# Fitting a nanobody to a bacterial polysaccharide enzyme

A surface that mixes nonpolar and charged side chains poses a double problem: a binder must cover the greasy parts closely without stranding charges away from water. The target here, an Enterobacterales enzyme involved in the biosynthesis of extracellular polysaccharides, presented such a surface across its helices and strands.

Target sequence: MTYPHQPDHITLVITHGVQRDKLTEYEHWLEKLMADAAGFAGYQSVKILRPVHGETIYTVLVRFDNIDNLYQWIQSGQRESREKALASLLSGQEYIELRTQA

Starting nanobody sequence: QVQLVESGGGVVQPGRSLRLSCAASGFTYVDLSEGWYRQAPGKQRELVASIGSVDGLTNYADSVKGRFTISRDNSKNTMYLQMNSLKPEDTAVYYCAKLVLKTIYITEQYWGQGTQVTVSS

Co-folded model of the target and the binder:
């Protein structure tokens, strides 16, 4: 089966609720995420939608040119330690979506 | 809570066809790919066919190219394997599998229970 799609870019949409006393640490995580992703083939952009005053919900949009390049970035590095560190900053479950036109 | 359930296996004569189904339920993660694997007695499980969840690109083991077709019906959340021109060497337990992204850092592969396909005269 063949499924040709005109757009060749993929956006990972990440929603994080962040613990109120961990916002500074989370912002450092965002800096590291952006630097890490930018080193990979196919990287296009990262956009951060920060919470309005008094809220703690972030939306992070990471764009790559295709799913294979995005996947290589996702699989890179020391995943266990990074997952544990990130989870310690969040107030709830991480939500992830893939979009082609975000 | 996540579940993959295969169906459609059975015993058939060489040259005949079967269609396997894999119904998925309870998945709330990002799907990366779906596929069919098989395991014959005394052998390691091998990939038969896969389909990318985002790009729809298919891959087939050389031994099944031209005979097997993987497809997906998103409205039923079901994946299929159409198996034509079956041969005795296709005899195996067939498993469906789904690879998901659970978190930005963690992927996981889930498996069904398997369905037996036996091709014999």
């Amino acid at each position: 089966m063949t499924y040709p799609h005109q757009p060749d870019h993929i956006t990972l949409v990440i929603t994080h609720g962040v613990q109120r006393d961990k916002l500074t640490e989370y912002e450092h995580w965002l800096e590291k995420l952006m630097a890490d992703a930018a080193g990979f083939a196919g990287y296009q952009s990262v956009k951060i939608l920060r919470p309005v005053h008094g809220e703690t919900i972030y939306t992070v949009l990471v764009r790559f040119d295709n799913i294979d390049n995005l996947y290589q970035w996702i699989q890179s590095g020391q995943r266990e330690s990074r997952e544990k560190a990130l989870a310690s900053l969040l107030s709830g479950q991480e939500y992830i979506e893939l979009r082609t036109q975000a | 809570q996540v579940q993959l359930v295969e169906s459609g296996g059975g015993v058939v004569q060489p040259g005949r066809s079967l269609r396997l189904s894999c119904a998925a339920s309870g998945f709330t993660y990002v799907d990366l790919s779906e596929g069919w694997y098989r395991q014959a007695p005394g052998k390691q499980r091998e990939l038969v066919a896969s389909i990318g969840s985002v790009d729809g690109l298919t891959n087939y083991a050389d031994s099944v190219k031209g005979r097997f077709t993987i497809s997906r019906d998103n409205s039923k959340n079901t994946m299929y394997l159409q198996m034509n021109s079956l041969k005795p060497e296709d005899t195996a337990v067939y498993y469906c599998a789904k690879l998901v992204l659970k978190t930005i850092y963690i992927t996981e592969q889930y498996w069904g229970q398997g369905t037996q396909v036996t091709v014999s005269s």

All structures and binding effects below were computed, and only experiments could confirm them. Residues are numbered sequentially along each chain, not by an antibody scheme.

All three binding loops initially met the target. In CDR1, binder V30 lay against target I96, E97 and L98. In CDR2, binder V54 and D55 leaned on target I67. In CDR3, binder I104 and Y105 flanked target W29. Each trial made one or more replacements in the template, meaning the best nanobody so far, and was judged against it.

## Trial 1: D55→N

D55→N was predicted to be harmless but no improvement, so the template stayed. The CDR2 aspartate had sat near another negative charge, target D68. Asparagine hydrogen-bonded to D68 instead and kept the contact with target I67, while CDR3 gained backbone hydrogen bonds with target Q78 and R79. These attractive contacts did not explain the flat result.

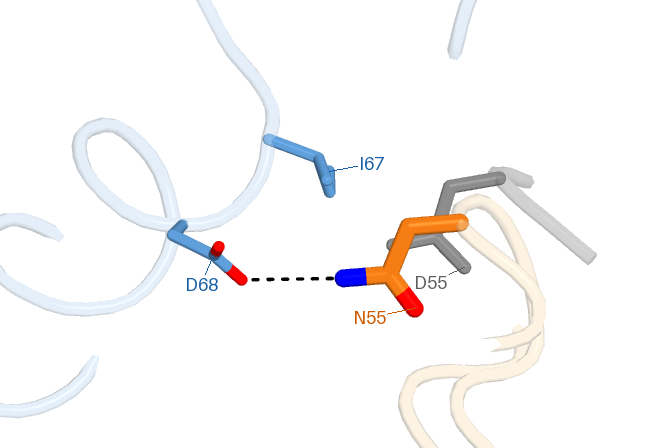
D55→N beside target I67 and D68, with the old side chain gray, the new one orange and target residues blue. The close-ups each come from a single predicted structure, whose polar contacts are dashed; some don't hold up in repeat predictions, and the text doesn't count them.

## Trial 2: I51→M

I51→M made essentially no predicted difference and was dropped. Neither side chain at this CDR2 position touched the target steadily, which probably explained the indifference.

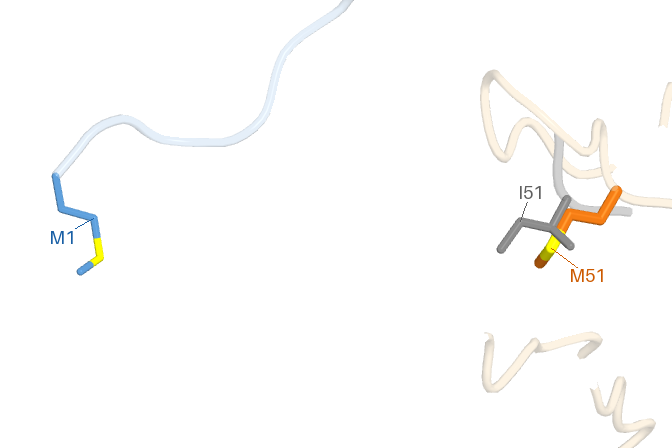
I51→M, shown with target M1.

## Trial 3: L99→M

In CDR3, L99→M was predicted to be neutral and was not kept. Leucine had no steady target contact, and the longer methionine only grazed target Y71, apparently too lightly to matter.

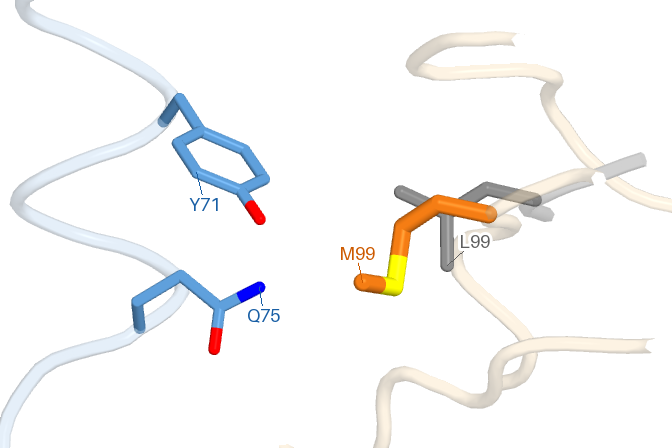
L99→M with target Y71 and Q75.

## Trial 4: T58→A

T58→A brought neither a predicted gain nor a loss, leaving the template in place. Neither residue at this CDR2 position engaged the target. Elsewhere, binder V54 reached target I10 and binder L99 reached target Y71, without evident benefit.

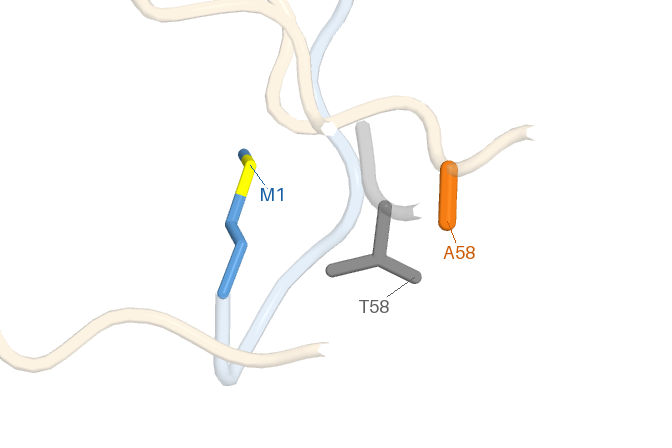
T58→A, shown with target M1.

## Trial 5: T58→M

T58→M was predicted to be harmless, with no advantage to carry forward. Methionine also found no steady partner, although binder V54 again met target I10. Tolerance of both smaller and larger residues suggested that position 58 contributed little.

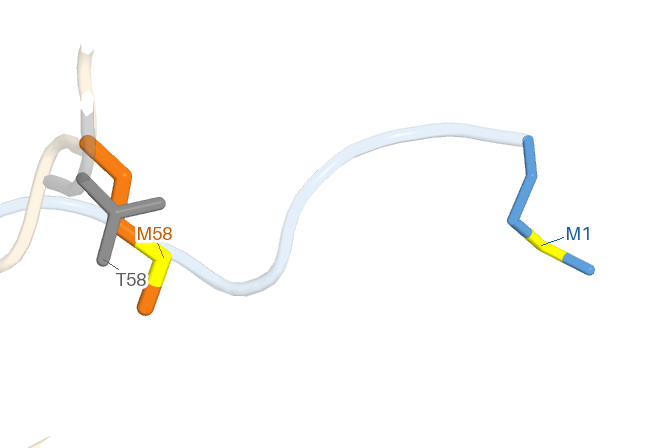
T58→M, shown with target M1.

## Trial 6: D55→I

D55→I was predicted to be harmful and was discarded. Isoleucine removed the like charge near target D68 but also lost the contact with target I67. Since asparagine had been tolerated, this position seemed to prefer a small polar side chain to a branched, greasy one.

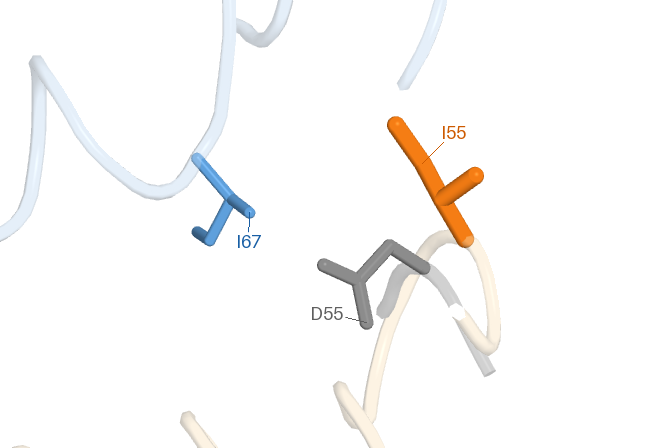
D55→I with target I67.

## Trial 7: L57→R, T103→S and I106→G

Together, L57→R, T103→S and I106→G gave a predicted loss, and none was kept. In CDR2, arginine formed a salt bridge with target D68, where leucine had lacked a steady contact. In CDR3, serine preserved threonine's hydrogen bond to target E83 but not its packing. Glycine gave up isoleucine's contact with E83 and only brushed target R79. Lost packing may have outweighed the salt bridge, but the three effects could not be separated.

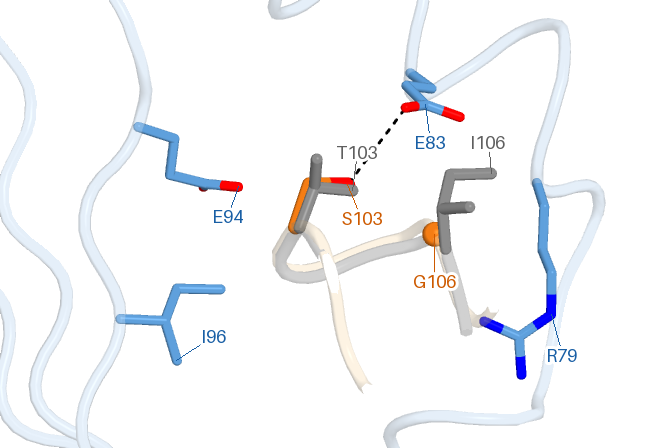
T103→S and I106→G with target R79, E83, E94 and I96.

## Trial 8: T107→L

T107→L was predicted to be helpful, and this variant became the template. The CDR3 threonine had scarcely reached target Q75. Leucine nestled against target Y71, I74, Q75 and Q78, and its backbone hydrogen-bonded to Q78. Covering more of this helix with a nonpolar side chain plausibly supplied the gain.

Other loops adjusted too. Binder V54 reached target T100, while binder D55 met target P7, hydrogen-bonded to the backbone of target I67 and no longer sat close to target D68. Binder L32 lost its packing against target Y71.

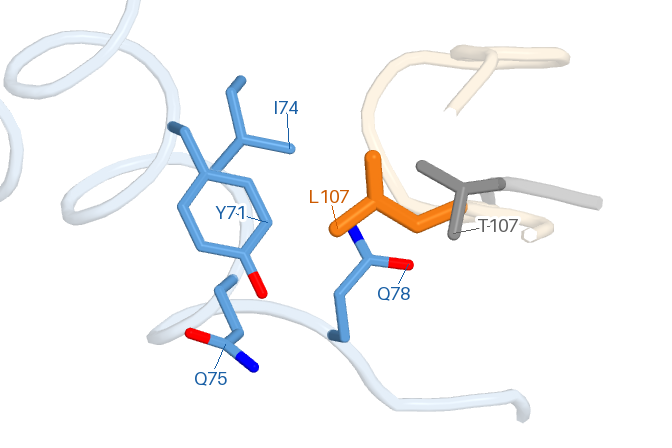
T107→L with target Y71, I74, Q75 and Q78.

## Trial 9: V54→I

V54→I produced a predicted loss, so valine stayed. In CDR2, valine had touched target I10, I67, L98 and T100, whereas isoleucine retained only L98. Neighbouring binder D55 lost its hold on target I67, although binder L32 regained target Y71. In this template, one extra carbon apparently unsettled the loop.

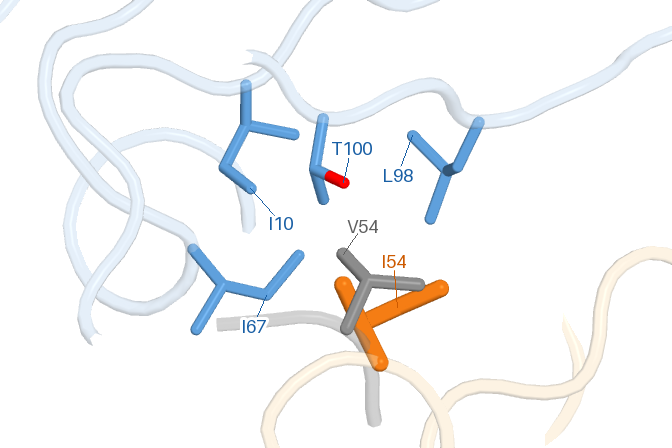
V54→I with target I10, I67, L98 and T100.

## Trial 10: V54→I, K102→P and L107→T

The combination of V54→I, K102→P and L107→T was a predicted gain, and all three entered the template. This time isoleucine kept target I10, L98 and T100, trading I67 for R99. In CDR3, proline lightly touched target I96, where lysine had made no steady contact. Of leucine's helix contacts, the restored threonine kept only those with target Q78.

Proline restricts the backbone and may have favoured a pose that accommodated isoleucine, but no variant isolated it. The contrast with trial 9 suggested that a replacement's value depended on its background.

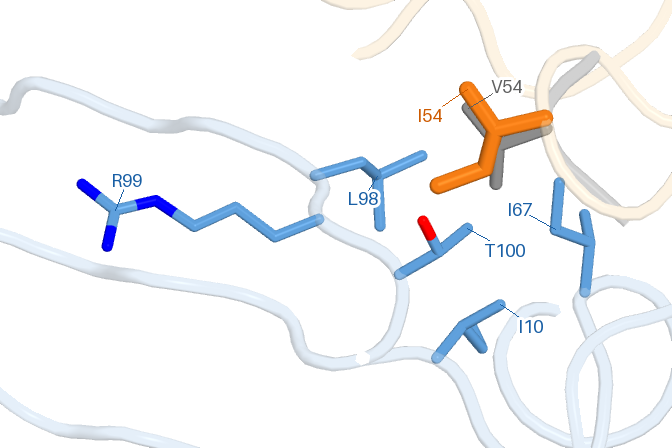
V54→I with target I10, I67, L98, R99 and T100.

## Trial 11: I54→V, L57→T and P102→K

I54→V, L57→T and P102→K together caused a large predicted loss and were rejected. Valine touched target I10 and I67 but relinquished L98, R99 and T100. Binder L57 had by now settled against target Q6 and N66, and threonine lost both. Lysine lacked proline's light touch on target I96. Binder D55 and N59 also lost their respective hydrogen bonds to target I67 and D68, and D55 again approached the charge of D68. CDR2 seemed to have loosened broadly, with no single replacement clearly responsible.

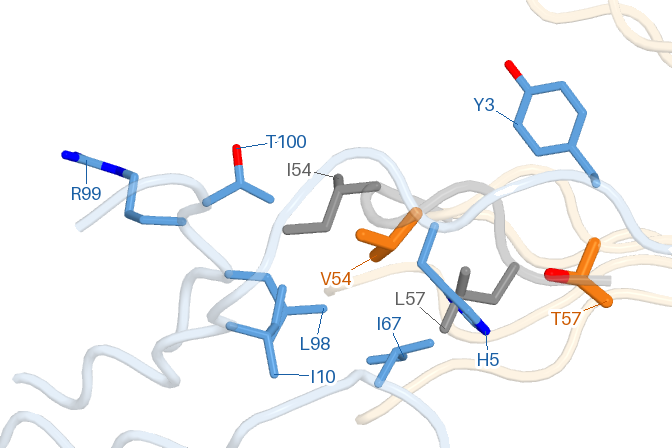
I54→V and L57→T with target Y3, H5, I10, I67, L98, R99 and T100.

## Trial 12: I54→Y

I54→Y was predicted to be very harmful, and the template stood. Tyrosine kept target L98 and T100 but lost I10 and R99. A new backbone hydrogen bond between binder Y105 and target R79 did not compensate. The long, flat ring probably fitted poorly where a compact, branched side chain had sat.

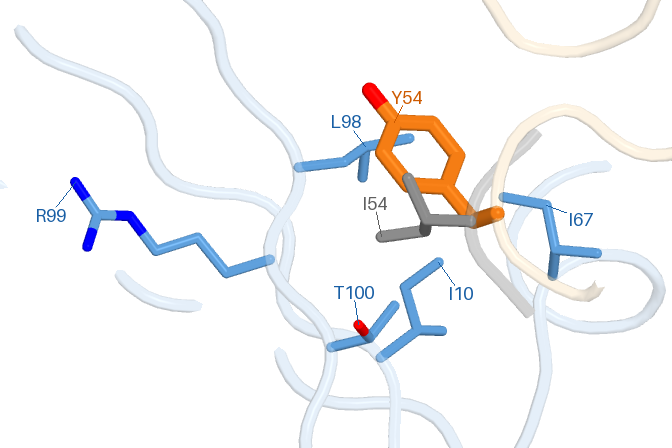
I54→Y with target I10, I67, L98, R99 and T100.

## Trial 13: T103→R

T103→R yielded a predicted gain and joined the template. Threonine had rested on target E83 and hydrogen-bonded to it, whereas arginine merely skimmed target E83, E94 and I96. Those direct contacts did not explain the gain, although a positive charge might have suited the two glutamates. The benefit could also have been indirect: binder L101 reached target L12, and binder Y105 gained target W73 and I74 while losing its contact with target L86 and its hydrogen bond to target W29.

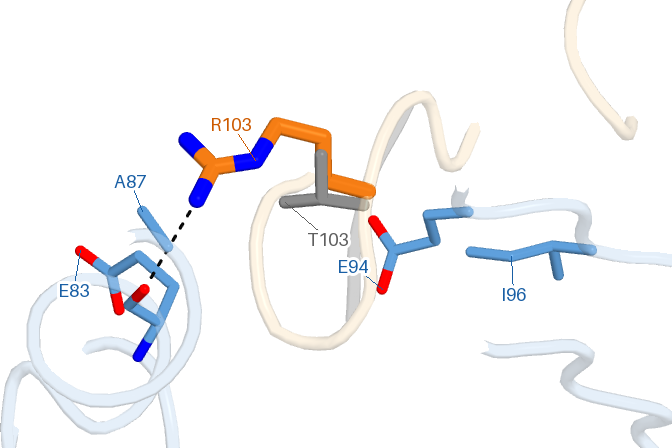
T103→R with target E83, A87, E94 and I96.

## Trial 14: G52→Y, I54→V and R103→T

Combining G52→Y, I54→V and R103→T was predicted to be strongly harmful, so none was retained. In CDR2, glycine had only grazed target I67, while tyrosine pressed against target I67 and D68 and hydrogen-bonded to D68. Valine lost target I10, R99 and T100 but gained I67, and threonine recovered its hold on target E83.

Binder D55, L57 and N59 all lost contacts, while binder L32 and Y105 gained some. Tyrosine may have crowded CDR2, but either reversion could also have contributed.

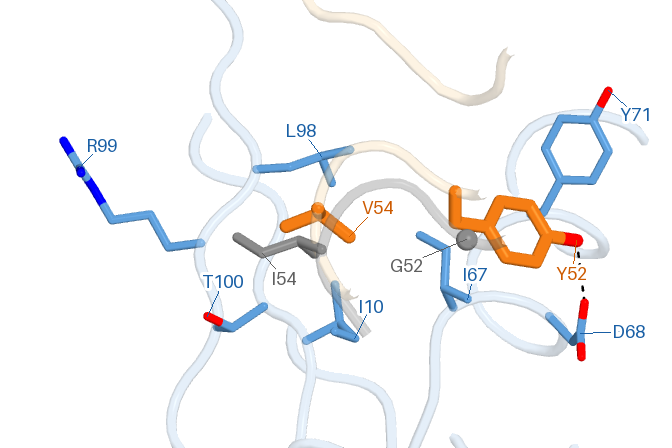
I54→V and G52→Y with target I10, I67, D68, Y71, L98, R99 and T100.

## Trial 15: V30→L

V30→L led to a large predicted loss and was discarded. Both CDR1 side chains lay against target I96, E97 and L98, although binder L101 lost target L12. That small change hardly explained so large an effect. Perhaps the longer leucine held the nanobody away from the strand.

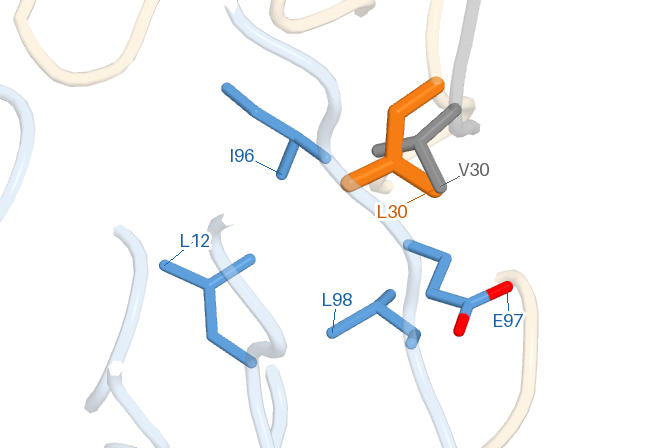
V30→L with target L12, I96, E97 and L98.

## Trial 16: I104→F

I104→F was predicted to be very harmful, so isoleucine remained. Phenylalanine kept target I14, W29 and the backbone hydrogen bond to target E94, and exchanged packing against E94 for target L12, L33 and W73. Binder R103 even formed a salt bridge with target E83. However, binder Y105 lost target W73 and I74, suggesting that the bulkier ring won its contacts at the expense of CDR3's overall fit.

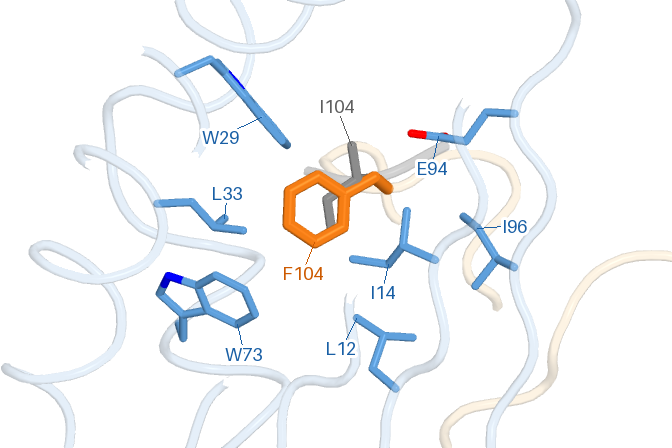
I104→F with target L12, I14, W29, L33, W73, E94 and I96.

## Trial 17: L32→R

L32→R gave a large predicted loss and was not adopted. The CDR1 leucine had lightly touched target I67, L70, Y71 and L98. The arginine variant could not be placed reliably on the target, so its contacts were unknown. Forcing a long, charged side chain among these largely nonpolar residues was a plausible cause.

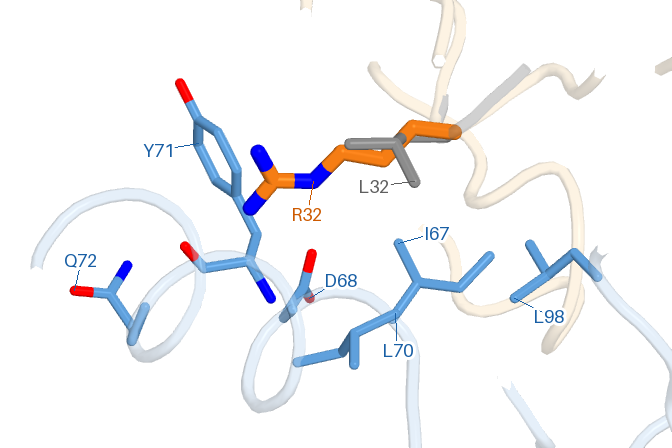
L32→R, laid onto the template's pose, with target I67, D68, L70, Y71, Q72 and L98.

## The final design and what the target favoured

The best design came from trial 13. It differed from the start by V54→I, K102→P and T103→R, together a large predicted gain.

Final nanobody sequence: QVQLVESGGGVVQPGRSLRLSCAASGFTYVDLSEGWYRQAPGKQRELVASIGSIDGLTNYADSVKGRFTISRDNSKNTMYLQMNSLKPEDTAVYYCAKLVLPRIYITEQYWGQGTQVTVSS

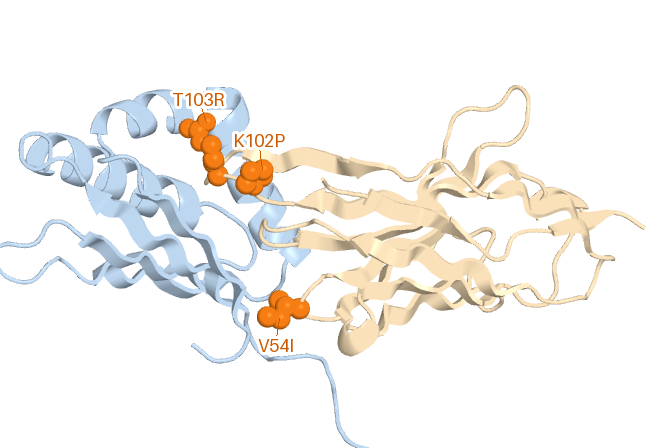
The final complex, with the target pale blue, the binder pale orange and side chains that differ from the start as orange spheres.

The predictions favoured closely sized nonpolar side chains along the target's strands. Binder V30 covered target I96 to L98, binder L101 met target L12 and I96, and binder I104 fitted against target I14, W29 and E94. Binder I54 spanned target I10 and L98 to T100, but was favoured only alongside binder P102 and T107. On the helices, the aromatic binder Y105 lay among target W29, W73, I74 and R82, binder I106 covered target E83, and binder L99 and T107 met target Y71.

Around this core, the predictions favoured arginine at binder position 103, near the target's glutamates, and a small polar residue at 55. They also favoured a CDR2 seated so that L57 met target Q6 and N66, and N59 hydrogen-bonded to target D68. Binder positions 51 and 58 tolerated the replacements tried. The changes to avoid, by these predictions, were extra bulk at binder positions 30 and 104, tyrosine at 54, isoleucine at 55 and arginine at 32.